Client: The target is the RNA-binding protein KhpA from Candidatus Coatesbacteria, possibly just one domain of it: MITEYQTNEESKLEEMVKYIVSRVVDHPEMVMVQIDNENDIIHVTLEVDKNDLGKVIGRSGTTAWALRTLIQAVAMKLGKRASFKIVE

My starting design is this 91-residue minibinder: SKLEFLREKFYEIREIFLTGLALILAANPGAISEEDRESIEEAFEEALEEYEEEEEDEEVVEKVKKEVEENLKDIKHVYKMIDDIYEDFKQ

Folding the sequences together gives this model.
Amino acid sequence: MITEYQTNEESKLEEMVKYIVSRVVDHPEMVMVQIDNENDIIHVTLEVDKNDLGKVIGRSGTTAWALRTLIQAVAMKLGKRASFKIVE
Amino acid sequence: SKLEFLREKFYEIREIFLTGLALILAANPGAISEEDRESIEEAFEEALEEYEEEEEDEEVVEKVKKEVEENLKDIKHVYKMIDDIYEDFKQ
């Protein structure tokens, strides 16, 4: 879902996360990324098909860590912090 | 089977790429340098060369090459997305 108050940069961040996750999962049509901006924090929420949770988490959580670190690095360039949550 | 083994290896390669990209961005919050991009691509090419030396089934080798090419295409697209984000910020 795209909100009407997203900035251009937030929309590009959403598109980036969606692209990466869509290339990792078996059901890209079920990938949903939601961005909610709260002051200095960008909240990124990821939903995927239940059968794809393991793929986005990865062994020992390595994929999820990489996604969160990447999102945080990009947000830092925008002068913000980020949180990343995968919905179960 | 060989096909399932290869699928697991390419899943691991994508995970290694995402981890490496995250580490590069965390250490150097600017754009990914040309040297970093070349190092990542070289690592994929070297892994493919080692595989080609050990695998004699040409059909399997061709499938592996195709997966490597798709992963490299995905990586380059992500680089462009990151560059686009940073270009908006630089103003």
């Amino acid at each position: 879902m795209i909100t009407e108050y997203q900035t251009n940069e937030e929309s590009k961040l959403e598109e980036m996360v969606k692209y990466i996750v869509s290339r990792v999962v078996d059901h890209p049509e079920m990938v949903m990324v939601q961005i909610d901006n709260e002051n200095d924090i960008i909240h990124v929420t990821l939903e995927v098909d239940k059968n794809d949770l393991g793929k986005v988490i990865g062994r020992s959580g390595t994929t999820a860590w990489a996604l969160r670190t990447l999102i945080q690095a990009v947000a830092m360039k925008l002068g913000k912090r980020a949180s990343f949550k995968i919905v179960e | 089977s060989k096909l399932e083994f290869l699928r697991e290896k390419f899943y691991e390669i994508r995970e290694i790429f995402l981890t490496g990209l995250a580490l590069i961005l965390a250490a150097n919050p600017g754009a990914i340098s040309e040297e970093d991009r070349e190092s990542i691509e070289e690592a994929f090419e070297e892994a493919l060369e080692e595989y080609e030396e050990e695998e004699e089934d040409e059909e399997v080798v061709e499938k592996v090459k195709k997966e490597v090419e798709e992963n490299l295409k995905d990586i380059k697209h992500v680089y462009k997305m990151i560059d686009d984000i940073y270009e908006d910020f630089k103003q």

How does it sit?

Consultant: The structures and outcomes here are all predictions, with no measured affinities behind them. The binder lays helices 1 and 3 against a mostly helical surface. On helix 1, L18, L21, A22 and L25 meet the target's I20, A66, T69 and L70. On helix 3, V78, M81, I82 and I85 cover the target's M16, Y19, I20, V74 and L78. Salt bridges include binder D74 to target R23 and binder D88 to target K12.

Client: What does D to S at position 88 of the binder do?

Consultant: Predicted affinity is essentially unchanged, so the starting design stays. Near the end of helix 3, D88 hydrogen-bonds to target N8 and pairs with K12. Serine gives up both and rests against target E9 and K12, suggesting that the salt bridge is dispensable.

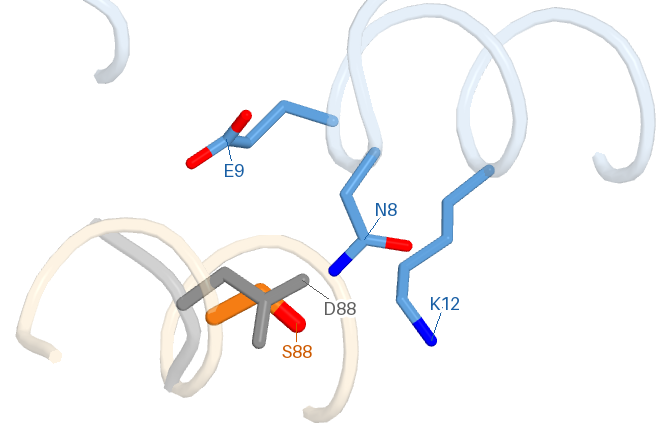
D to S at position 88 beside target N8, E9 and K12, with the old side chain gray, the new one orange and target residues blue. The close-ups each come from a single predicted structure, whose polar contacts are dashed; the text goes by what most predictions agree on, which may be fewer bonds.

Client: How about G to R at position 30 with I to N at position 85?

Consultant: Predicted affinity decreases. Binder G30, in a loop, only grazes target K77, whereas I85 nestles among target K12, V74 and L78. The mutant has no reliable modelled placement. A polar asparagine in that greasy patch is the likelier culprit, though the arginine may contribute.

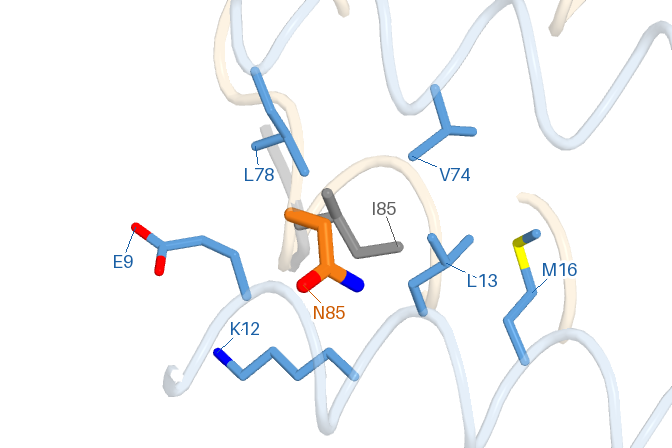
I to N at position 85, overlaid on the earlier design's pose, near target K12, V74 and L78.

Client: And Y to L at position 11 with D to F at position 84?

Consultant: This pair lowers predicted affinity, and the binder's position becomes uncertain. Y11 on helix 1 lies against target K55 and hydrogen-bonds to its backbone, which a leucine side chain cannot do. D84 on helix 3 touches target K12, where phenylalanine would remove a complementary charge. Either could be responsible.

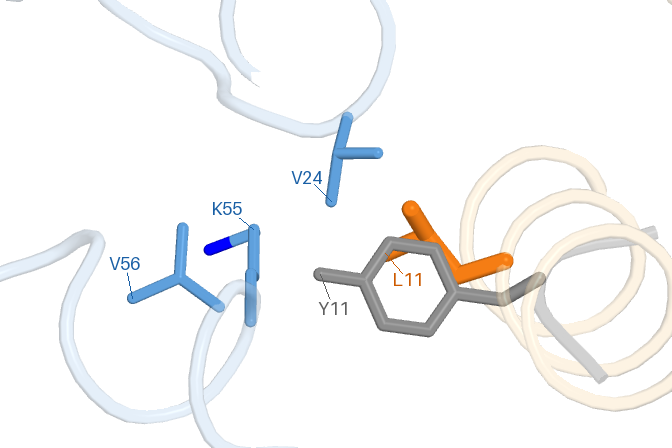
Y to L at position 11, with target V24, K55 and V56.

Client: What about T to L at position 19 with I to L at position 82?

Consultant: Predicted affinity holds about level, and neither is kept. Binder T19 on helix 1 skims target T62, W65 and A66, while leucine makes firmer contact with W65. L82 meets target M16 as isoleucine does, and binder F89 gains target E9. The added contact brings no evident benefit.

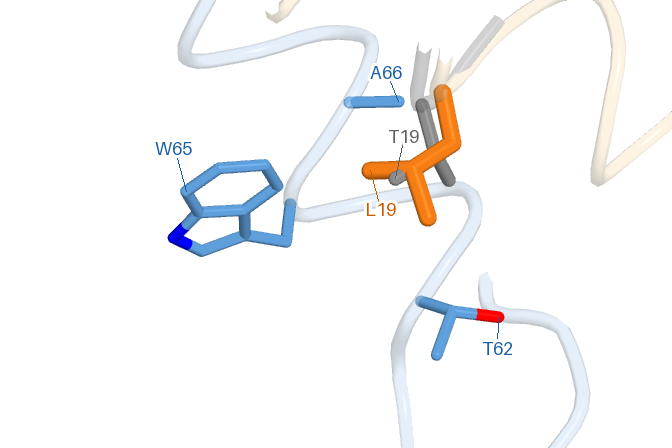
T to L at position 19, facing target T62, W65 and A66.

Client: Suppose we make L to F at position 25.

Consultant: Predicted affinity decreases. Binder L25 sits against target L70, and with phenylalanine no dependable arrangement emerges. Both are hydrophobic, so I infer that the larger, rigid ring fits this spot poorly.

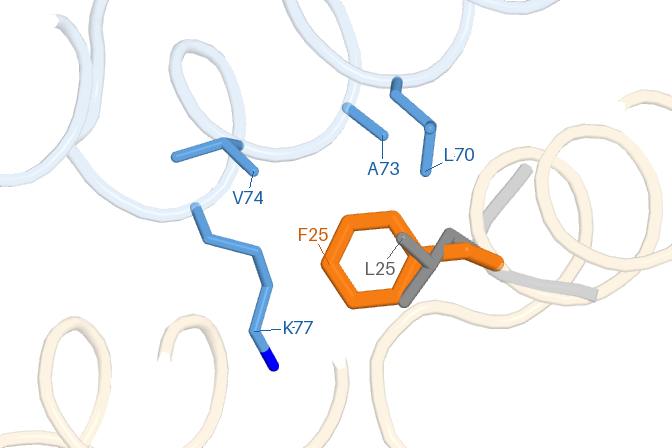
L to F at position 25, near target L70, A73, V74 and K77.

Client: What follows from M to I at position 81?

Consultant: A decrease in predicted affinity. Binder M81 stretches across target E15, M16 and Y19, while the mutant cannot be placed with confidence. Isoleucine is shorter and branches near the backbone, so it may lack the reach and flexibility to follow that surface.

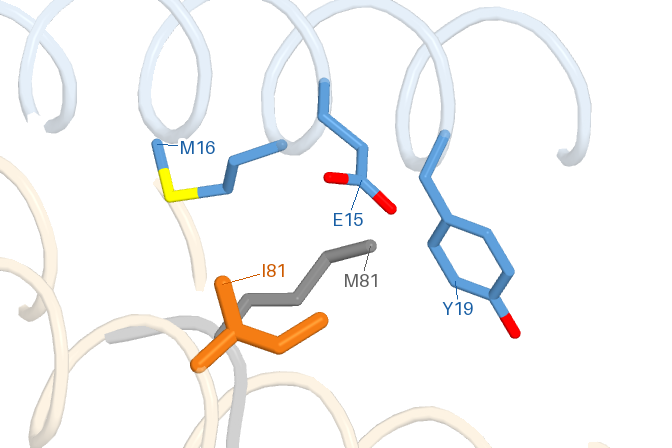
M to I at position 81, overlaid on the earlier design's pose, with target E15, M16 and Y19.

Client: And D to E at position 74?

Consultant: Predicted affinity decreases here too. Binder D74 hydrogen-bonds to target Y19 and forms a salt bridge with R23. Glutamate keeps the charge, yet leaves the complex poorly defined. Its extra length may be hard to accommodate.

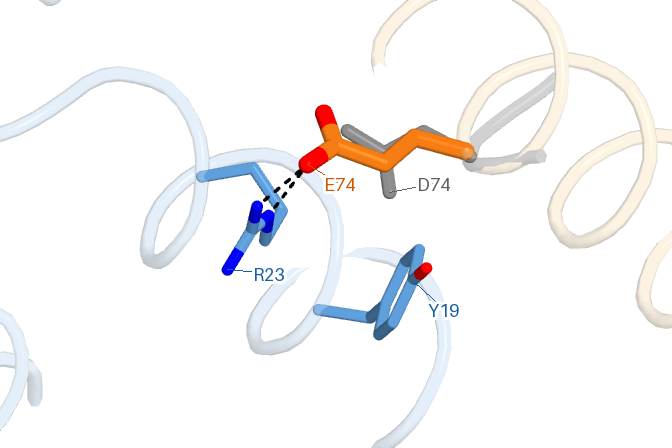
D to E at position 74, beside target Y19 and R23.

Client: What happens with L to K at position 23, E to K at position 69 and D to A at position 74?

Consultant: Predicted affinity increases, making this the best design so far, and all three carry forward. Binder K23 lies against target W65 as leucine does, plausibly through its hydrocarbon stem. Position 69 on helix 3 has no lasting target contact either way. A74 gives up the hydrogen bond and salt bridge but still touches target Y19 and R23. Given the glutamate result, small size may matter more than charge there, although no single substitution can take the credit.

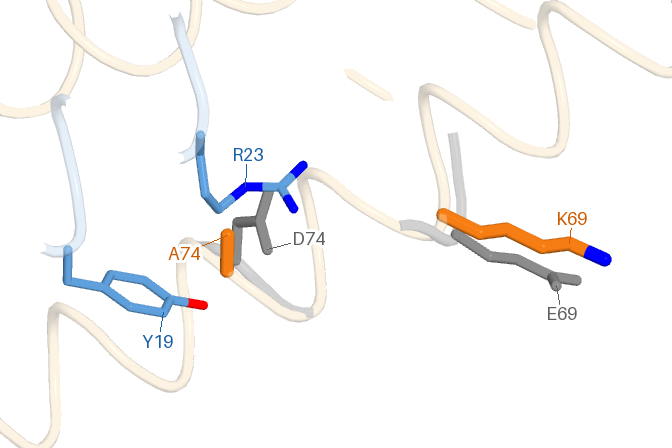
D to A at position 74 and E to K at position 69, with target Y19 and R23.

Client: From there, what does D to Y at position 88 give?

Consultant: About the same predicted affinity, so aspartate stays. Tyrosine keeps the hydrogen bond to target N8 and the contacts with E9 and K12. It loses the salt bridge but leans more on N8, apparently an even trade.

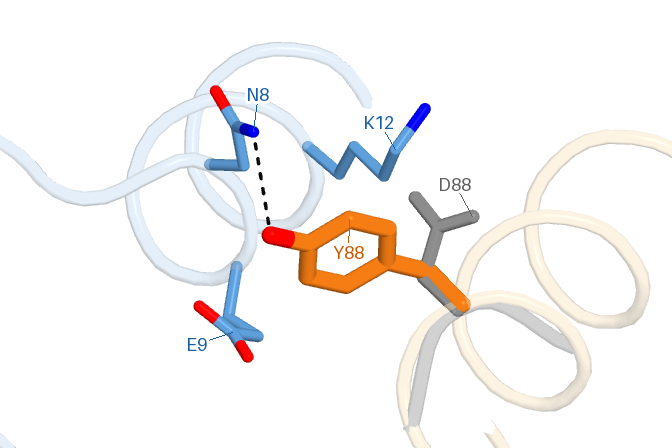
D to Y at position 88, with target N8, E9 and K12.

Client: How about L to E at position 21 with L to Q at position 25?

Consultant: Predicted affinity decreases sharply, with no trustworthy fit to the target. Both binder leucines cover target L70. Burying charged or polar groups there would cost them their contact with water, which probably explains the loss, though their separate shares are unknown.

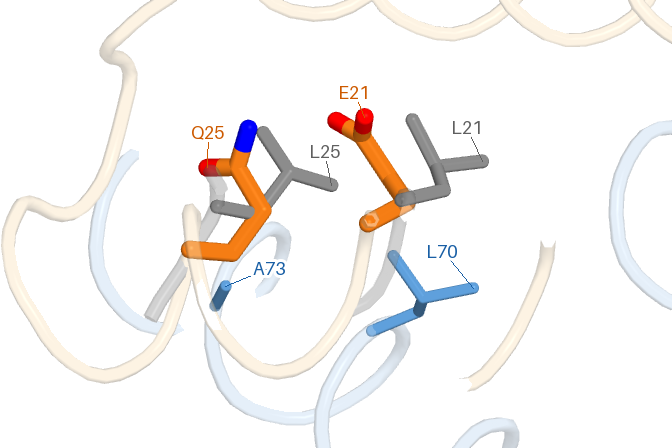
L to E at position 21 and L to Q at position 25, near target L70 and A73.

Client: What about D to S at position 88, now on the best design so far?

Consultant: This time predicted affinity increases, and serine is kept. It loses the salt bridge to target K12 but touches E9 and K12 and, unlike in the earlier serine mutant, preserves the hydrogen bond to N8. Binder I85 also gains target M16, while binder F89 loses K77. Aspartate and tyrosine make that hydrogen bond too, so perhaps the smaller side chain lets the helix settle better in this background.

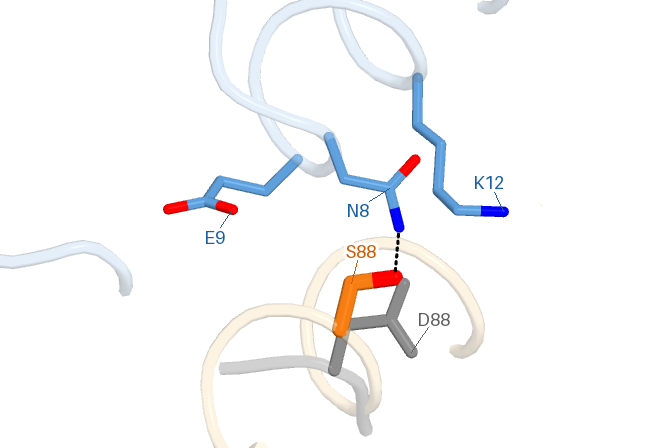
D to S at position 88, alongside target N8, E9 and K12.

Client: And P to N at position 29 with I to L at position 32?

Consultant: Predicted affinity increases greatly, and both join the best design so far. They lie in the loop after helix 1. N29 touches target M76 as proline does, position 32 stays without a persistent target contact, and binder A22 loses target W65. The contacts don't explain the gain. Removing proline's backbone constraint might help the loop, but that is a guess.

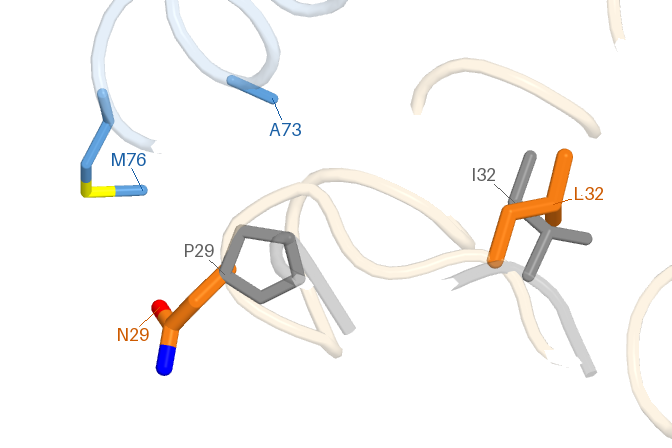
P to N at position 29 and I to L at position 32, with target A73 and M76.

Client: What of L to E at position 18, A to I at position 22 and I to S at position 85?

Consultant: There is a large decrease in predicted affinity, and the docking becomes unreliable. Binder L18 contacts target I20, A66 and L67, A22 sits close against A66 and T69, and I85 now spans K12, L13, M16, V74 and L78. The mutant puts a charge in the first site, bulk in the second and a small polar group in the third. Any of these could hurt.

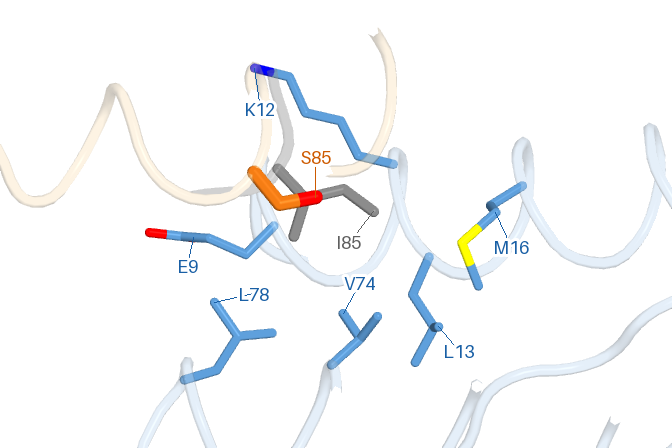
I to S at position 85, among target K12, L13, M16, V74 and L78.

Client: And T to A at position 19?

Consultant: Predicted affinity hardly moves, so threonine stays. Binder T19 now rests on target A66, whereas alanine only brushes T62, W65 and A66. Binder E15 gains hydrogen bonds to the backbone of target R59 and T63, but binder R14 approaches the like-charged target R23. Together with the leucine mutant, this suggests position 19 is tolerant.

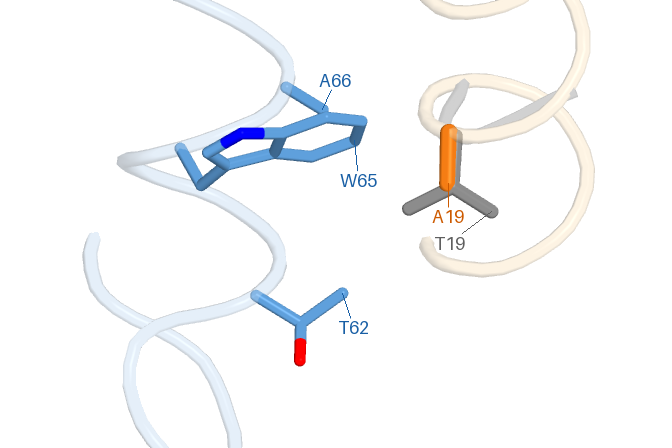
T to A at position 19, with target T62, W65 and A66.

Client: What does Y to G at position 86 do?

Consultant: Predicted affinity decreases steeply. Binder Y86 covers target V74 and K77, while glycine offers just a backbone hydrogen bond to target E9. Binder I82 and D84 gain polar contacts, but V78 loses target M16, I85 loses L13 and S88 loses E9. Removing the ring, and putting flexible glycine in a helix, probably unseats this end of helix 3.

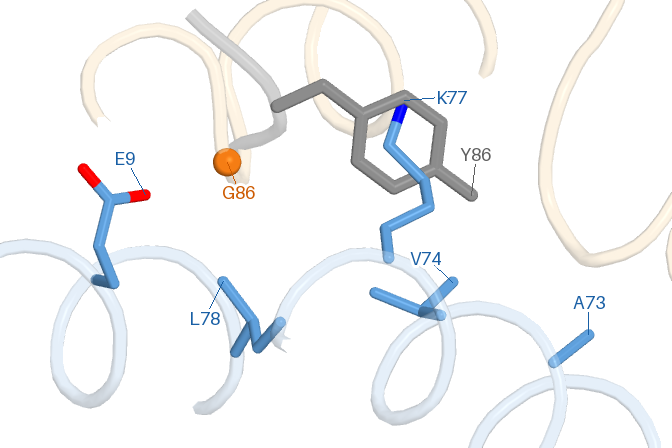
Y to G at position 86, near target E9, V74, K77 and L78.

Client: How about R to F at position 14 with G to L at position 30?

Consultant: Predicted affinity decreases by a wide margin. The original binder residues touch the target only lightly, whereas F14 on helix 1 meets target I20 and V24, and L30 meets K77. However, binder I82 and I85 lose target M16, and Y86 loses V74. The added bulk may prop helix 3 away from its patch, though either substitution could be the cause.

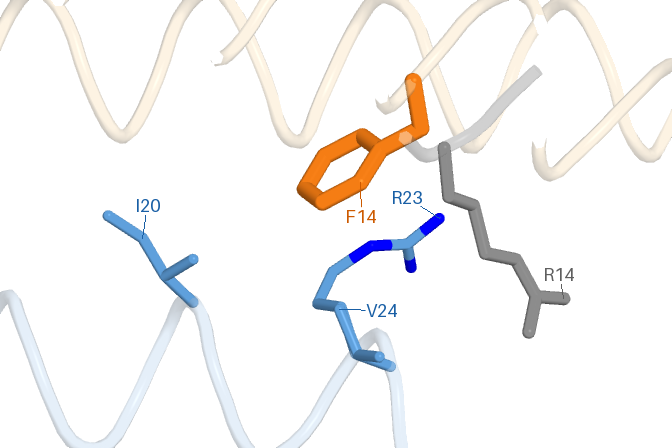
R to F at position 14, with target I20, R23 and V24.

Client: Which design is best overall?

Consultant: The one carrying K23, N29, L32, K69, A74 and S88. Its modelled interface is confident, and its predicted affinity is far above the start's. Its sequence is: SKLEFLREKFYEIREIFLTGLAKILAANNGALSEEDRESIEEAFEEALEEYEEEEEDEEVVEKVKKEVKENLKAIKHVYKMIDDIYESFKQ

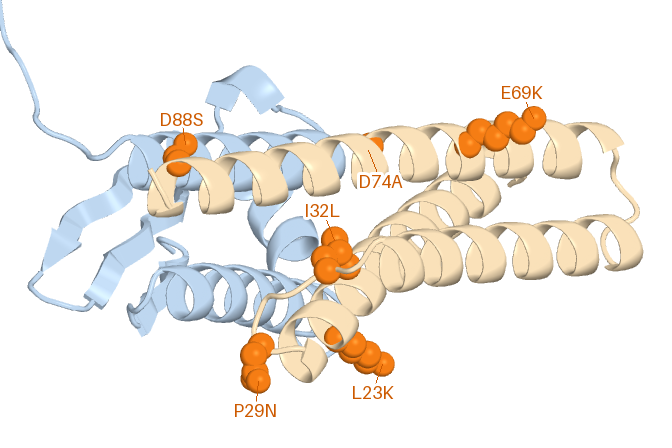
The final complex, with the target pale blue, the binder pale orange and side chains that differ from the start as orange spheres.

Client: So what does this target want from a binder?

Consultant: The predictions favor closely fitted hydrophobic side chains on both helices. On binder helix 1, that means leucines at 18, 21 and 25 and a small residue at 22, covering target I20, A66, L67 and L70, with Y11 beside target K55. On helix 3, it means flexible M81 over target M16 and Y19, flanked by V78 and I82, with I85 and aromatic Y86 around target V74. Small residues suit 74 and 88, where salt bridges appear dispensable, and the loop does best with N29 and L32 together.

They argue against polar or charged groups at 18, 21, 25 and 85, and against added bulk at both 14 and 30, though that evidence comes from combined substitutions. Individually, phenylalanine at 25, glutamate at 74, isoleucine at 81 and glycine at 86 each lower predicted affinity, so shape appears to matter alongside chemistry.